# Fitting a minibinder to a site of mixed charge and grease

The site on this target, a bacterial DUF1492 domain-containing protein, is mostly helical and sets oily leucines and isoleucines among charged side chains. A binder must cover the oily surface without stranding a charge. All structures and outcomes here are computed, so every conclusion about binding is a prediction rather than a measurement.

Target sequence: MEKEILQKYSDAVARIKSLRGTIGKLDGRIAKLEHTDYGFVGDTVTKGKRGRKPLGTAKVTGFPVPEYEETKYQLKLRKEILHRQEEGLLHLTNEVEEYIASVSDIEMQNILTLYYIEDMTWVQVAHRMNELYEKKAYTESSCRQKHDRFIEKT

Starting binder, 63 residues: SGYMKLLRYYRVFKLSGTERMYEKFRDLLEFDEEVTGELTDDERAFAERLYRRMKRRIERQRQ

Each design edits the best binder so far, called the template, and is compared with it. Edited positions always belong to the binder.

## Tyrosine 9 to valine, glutamine 61 to glutamate

Q: What do these edits do to affinity for the target?

A: They leave predicted affinity about the same, and the template stays. In the binder's first helix, Val9 rests against target Leu90 as Tyr9 does, suggesting that this contact needs no aromatic ring. Position 61, in the fourth helix, makes no lasting target contact either way.

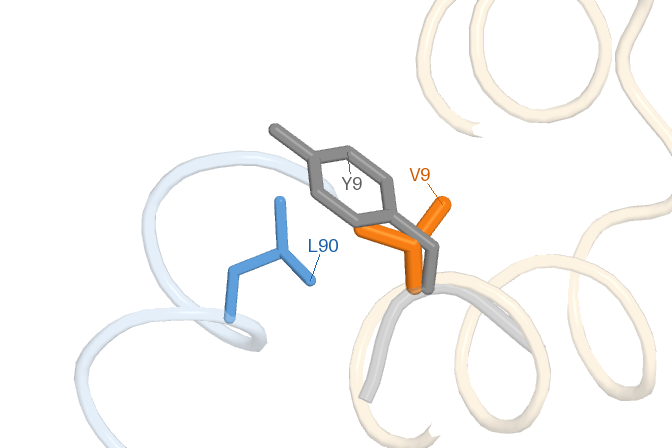
Tyrosine 9 to valine beside target Leu90, with the old side chain gray, the new one orange and target residues blue. Dashes in these pictures mark polar contacts in a single prediction; some don't hold up in repeat predictions, and the text doesn't count them.

## Tyrosine 9 to leucine, arginine 11 to leucine

Q: Does this pair make a weaker binder?

A: Yes, far weaker by prediction, with no reliable placement on the target. The template's Arg11, in the first helix, forms a salt bridge with target Glu97 and leans on Ile117. Leucine cannot supply that charge, a plausible cause, though position 9 also changes.

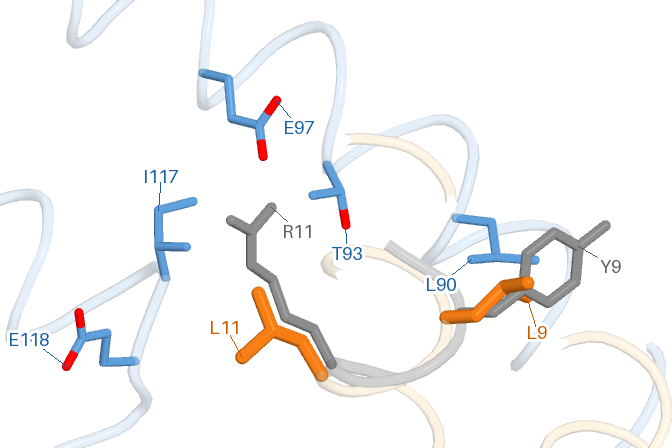
Tyrosine 9 to leucine and arginine 11 to leucine, near target Leu90, Glu97 and Ile117.

## Valine 12 to lysine, threonine 18 to histidine

Q: How do these substitutions alter the interaction?

A: The modelled interaction is greatly diminished, and no convincing complex emerges. Val12, in the first helix, nestles against target Glu86, Leu89 and Leu90, a largely oily spot where lysine's charge may be unwelcome. Histidine could also disturb the hydrogen bond from the loop residue Thr18 to target Glu86.

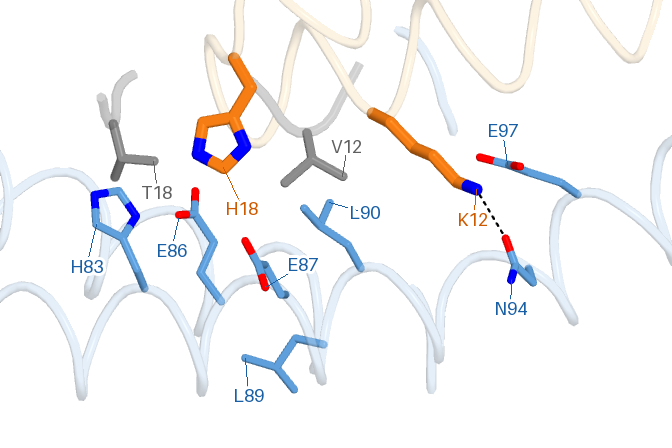
Valine 12 to lysine and threonine 18 to histidine, near target Glu86, Leu89 and Leu90.

## Valine 12 to serine, lysine 14 to tryptophan

Q: Is this pair worth making?

A: Probably not; predicted binding falls sharply and the binder's position becomes uncertain. Serine offers the target's leucines little nonpolar surface. Tryptophan, meanwhile, replaces a first-helix lysine that only grazes target Glu118, removing charge and adding bulk. Either could be responsible.

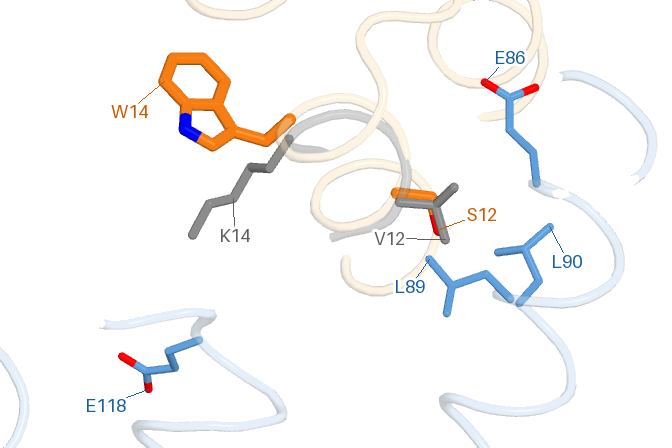
Valine 12 to serine and lysine 14 to tryptophan, overlaid on the template near target Leu89, Leu90 and Glu118.

## Tyrosine 9 to lysine, arginine 11 to glutamate

Q: Would the binder bind better or worse?

A: Much worse, apparently, as the prediction finds no dependable fit. Lysine brings a charge to where Tyr9 meets target Leu90, and glutamate would turn Arg11's attraction to target Glu97 into repulsion. Both look like chemical mismatches.

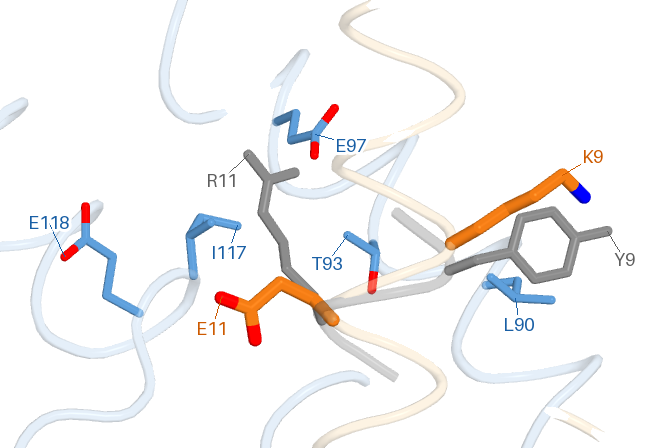
Tyrosine 9 to lysine and arginine 11 to glutamate, overlaid on the template near target Leu90 and Glu97.

## Methionine 4 to arginine, glutamate 38 to glycine

Q: What happens to affinity with these edits?

A: Predicted affinity rises, and this design becomes the template, carrying both edits forward. Met4, early in the first helix, only brushes target Glu97, whereas Arg4 forms a salt bridge with it. Position 38, in the third helix, has no persistent target contact before or after. The new charge pair is a plausible explanation, but neither edit is tested alone.

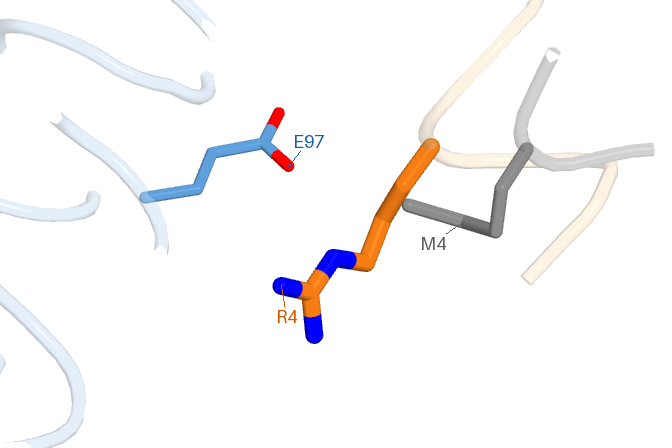
Methionine 4 to arginine beside target Glu97.

## Lysine 14 to alanine, threonine 18 to serine

Q: Is the binder any weaker for these changes?

A: Yes, it is predicted to be much weaker, with no trustworthy bound arrangement. In the current template, Lys14 forms a salt bridge with target Asp119, which alanine cannot do. Serine keeps Thr18's hydroxyl but lacks its methyl group, so packing against target Leu82 and Glu86 may suffer too.

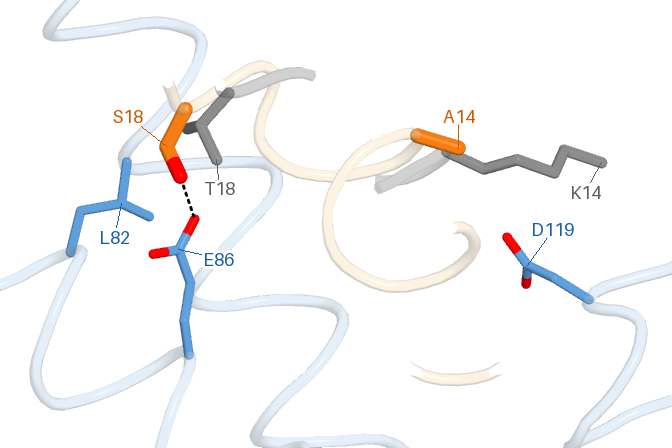
Lysine 14 to alanine and threonine 18 to serine, near target Leu82, Glu86 and Asp119.

## Lysine 5 to valine, arginine 20 to tyrosine

Q: What effect do these substitutions have on the interaction?

A: The computed interaction is about as strong as before, so the template stays. Binder Arg20, in the second helix, lies against target His83 and Glu87 and forms salt bridges with Glu86 and Glu87. Tyr20 keeps the packing and hydrogen-bonds to Glu87, which may offset the lost bridges. Position 5, in the first helix, holds no regular target contact in either form.

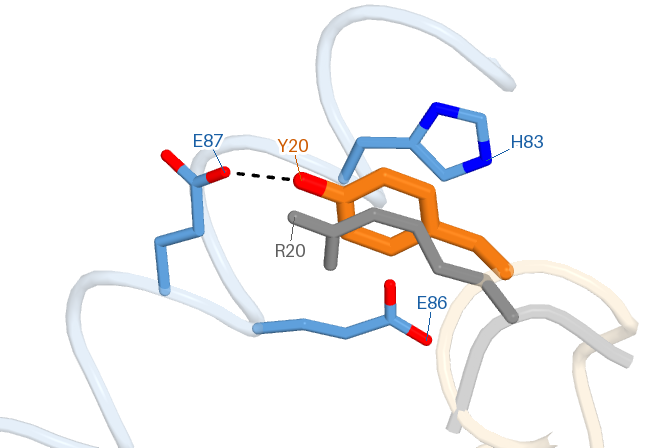
Arginine 20 to tyrosine beside target His83, Glu86 and Glu87.

## Arginine 4 to glutamine, methionine 21 to phenylalanine

Q: Are these edits worthwhile?

A: Probably not; a steep drop in binding is predicted, with no clear docking position. Neutral glutamine gives up Arg4's salt bridge to target Glu97. In the second helix, flexible Met21 fits against target Glu86 and Leu90, where a rigid ring may be harder to accommodate.

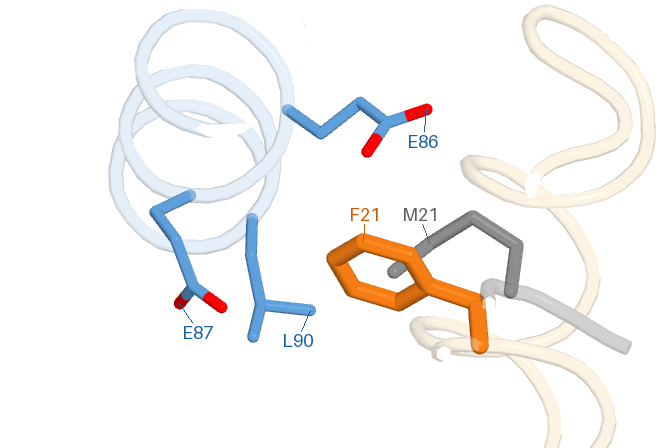
Methionine 21 to phenylalanine beside target Glu86, Glu87 and Leu90.

## Arginine 11 to methionine, lysine 14 to isoleucine

Q: Better or worse binding after this pair?

A: Far worse, by prediction, and the complex is no longer well defined. In this template, Arg11 packs against and hydrogen-bonds to the target's Tyr9, hydrogen-bonds to the backbone of target Tyr116, and joins Lys14 in pairing with target Asp119. Two nonpolar replacements would forfeit that whole polar network.

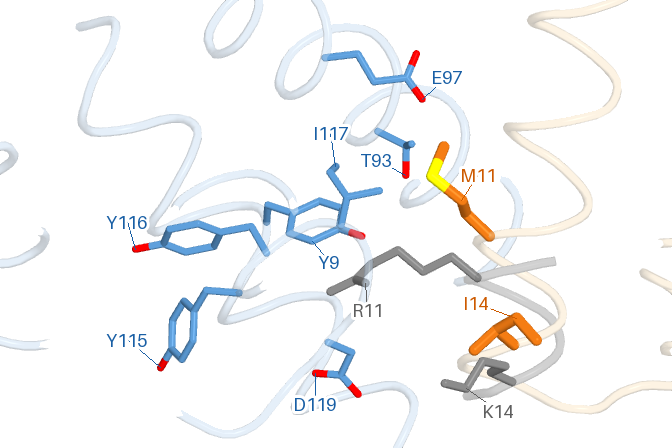
Arginine 11 to methionine and lysine 14 to isoleucine, near target Tyr9, Tyr116 and Asp119.

## Tyrosine 9 to isoleucine, arginine 20 to asparagine

Q: What does this combination do to affinity?

A: It greatly reduces predicted affinity, leaving no credible binding position. Isoleucine resembles the valine tolerated earlier beside target Leu90, so suspicion leans toward asparagine. It is uncharged and may be too short to replace binder Arg20 against target His83 and Glu87.

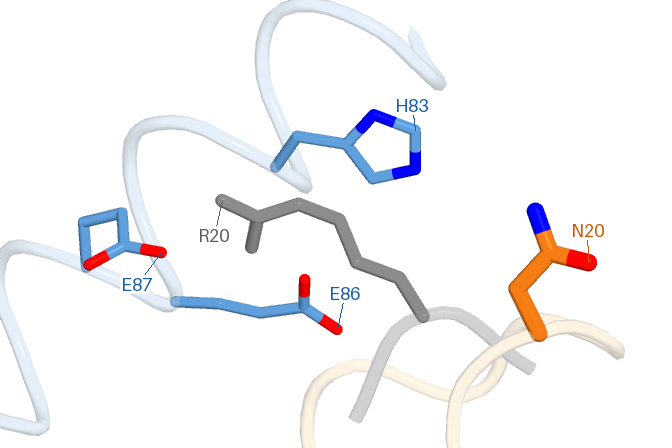
Arginine 20 to asparagine, overlaid on the template near target His83, Glu86 and Glu87.

## Threonine 18 to serine, arginine 20 to glutamate

Q: Do these changes weaken the binder?

A: Yes, it is predicted to be weaker. Ser18 keeps the hydrogen bond to target Glu86 but loses Thr18's packing on Leu82 and Glu86. Glu20 touches and hydrogen-bonds to target His83, yet puts a negative charge near Glu86 and Glu87. Repulsion in place of two salt bridges likely contributes.

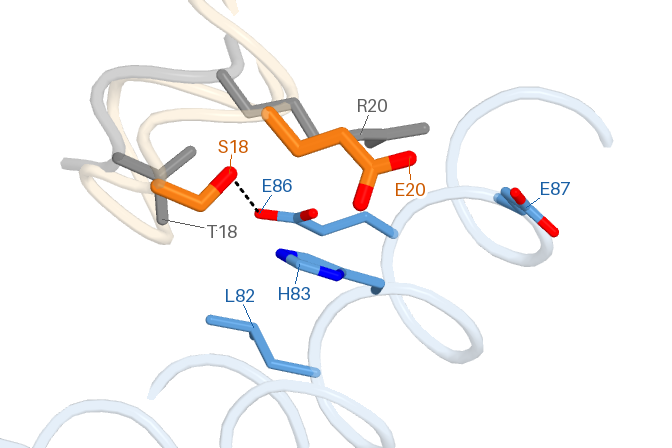
Threonine 18 to serine and arginine 20 to glutamate, near target Leu82, His83, Glu86 and Glu87.

## Serine 16 to arginine, arginine 20 to histidine

Q: How is the interaction affected by this pair?

A: It is greatly diminished in the model, which cannot place the binder with confidence. Little Ser16, in the first helix, sits against target Glu86 and hydrogen-bonds to it; arginine has a suitable charge but may be too large. Histidine, usually neutral, is unlikely to keep binder Arg20's salt bridges.

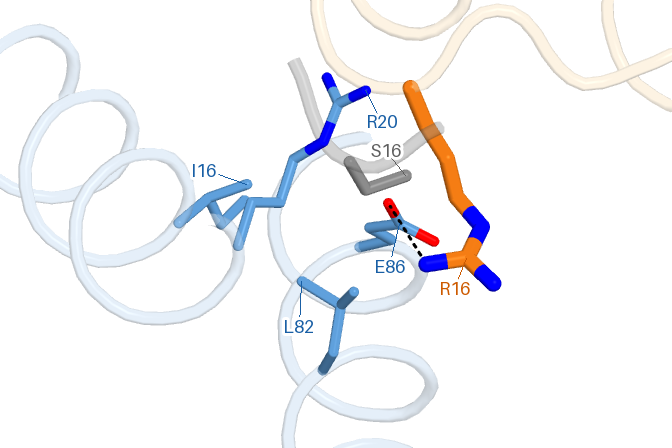
Serine 16 to arginine, near target Ile16, Arg20, Leu82 and Glu86.

## Arginine 8 to tryptophan, arginine 11 to tyrosine

Q: Two aromatic rings in the first helix: worth it?

A: Probably not; binding is predicted to fall a long way, and no secure fit appears. Arg8 lies along target Thr93, Asn94 and Glu97, forming a salt bridge with the last, while Arg11 pairs with target Asp119. Rings offer surface for packing but cannot balance either acid.

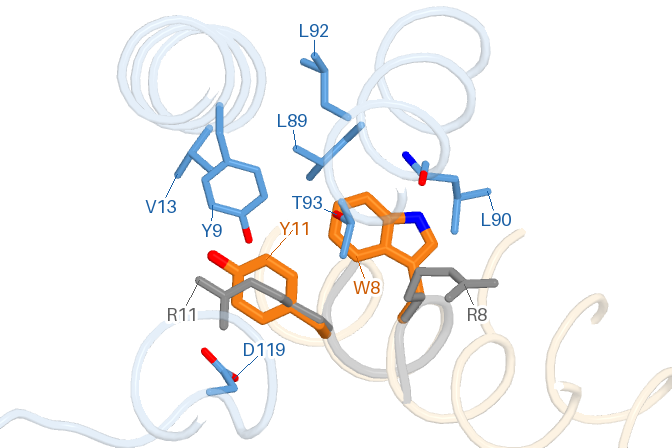
Arginine 8 to tryptophan and arginine 11 to tyrosine, overlaid on the template near target Thr93 and Asp119.

## Lysine 14 to histidine, arginine 20 to serine

Q: Would binding be better or worse with these?

A: Much worse, the prediction suggests, with the binder's placement unresolved. Histidine is a poor stand-in for Lys14's charge at target Asp119, and serine probably cannot match binder Arg20's reach to target His83, Glu86 and Glu87.

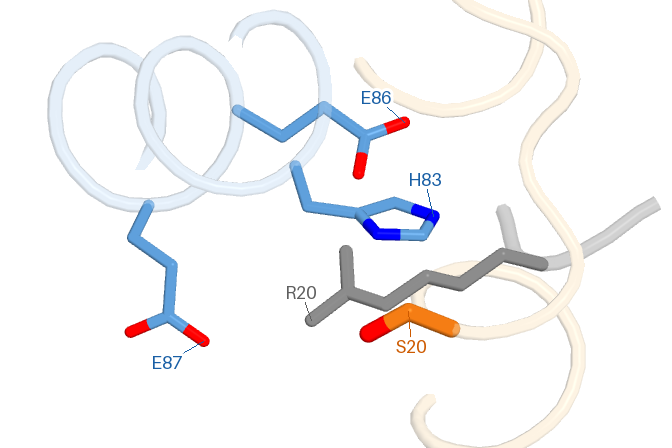
Arginine 20 to serine beside target His83, Glu86 and Glu87.

## Threonine 18 to serine, arginine 20 to tyrosine

Q: What do these two edits together do to affinity?

A: They raise predicted affinity, and this design becomes the template. Ser18 keeps the hydrogen bond to target Glu86 while shedding threonine's packing. Tyr20 lies against target His83 and Glu87, trading salt bridges for a hydrogen bond to Glu87. Binder Leu15 also stops packing on target Ile16 and Lys17, and binder Ser16 on Glu86. These contacts do not explain the gain, and neither edit accompanies an improvement in its earlier pairings, so the combination may matter.

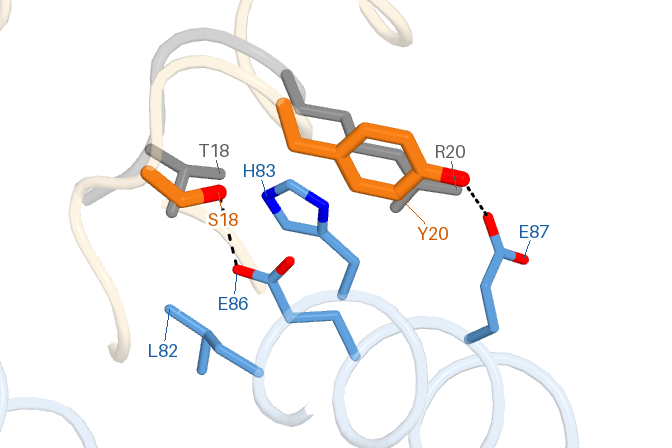
Threonine 18 to serine and arginine 20 to tyrosine, near target Leu82, His83, Glu86 and Glu87.

## What the target wants from a binder

The best design overall carries Arg4, Ser18, Tyr20 and Gly38. It is predicted to bind far better than the starting binder, with a confidently modelled interface.

Final binder: SGYRKLLRYYRVFKLSGSEYMYEKFRDLLEFDEEVTGGLTDDERAFAERLYRRMKRRIERQRQ

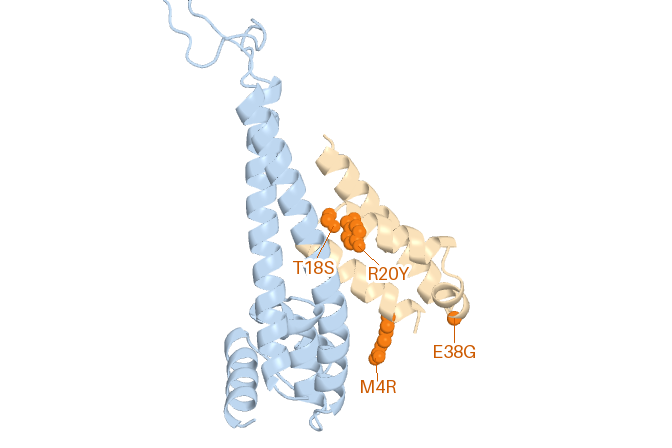
The whole final complex, with the target pale blue, the binder pale orange and side chains that differ from the start as orange spheres.

The predictions favor a nonpolar center, with binder Val12, Met21 and Tyr9 covering target Leu90. Valine appears acceptable at position 9, and binder Leu15 adds packing on target Val13. Around that center they favor small hydroxyl side chains at binder positions 16 and 18, hydrogen-bonding to target Glu86. Position 20 suits a large side chain that can lie along target His83 and donate a hydrogen bond to Glu87: arginine or, best of those tried, tyrosine alongside Ser18.

They also favor keeping the first helix positively charged. Binder Arg8 pairs with target Glu97, and every design replacing Arg4, Arg11 or Lys14 fares far worse, although those residues' salt bridges vary between models and do not appear in the final one.

The predictions argue against acids facing the target's glutamates, polar side chains at position 12, short ones at 20 and added bulk at 16, 18 or 21. Because every design changes two residues at once, each of these preferences remains an inference.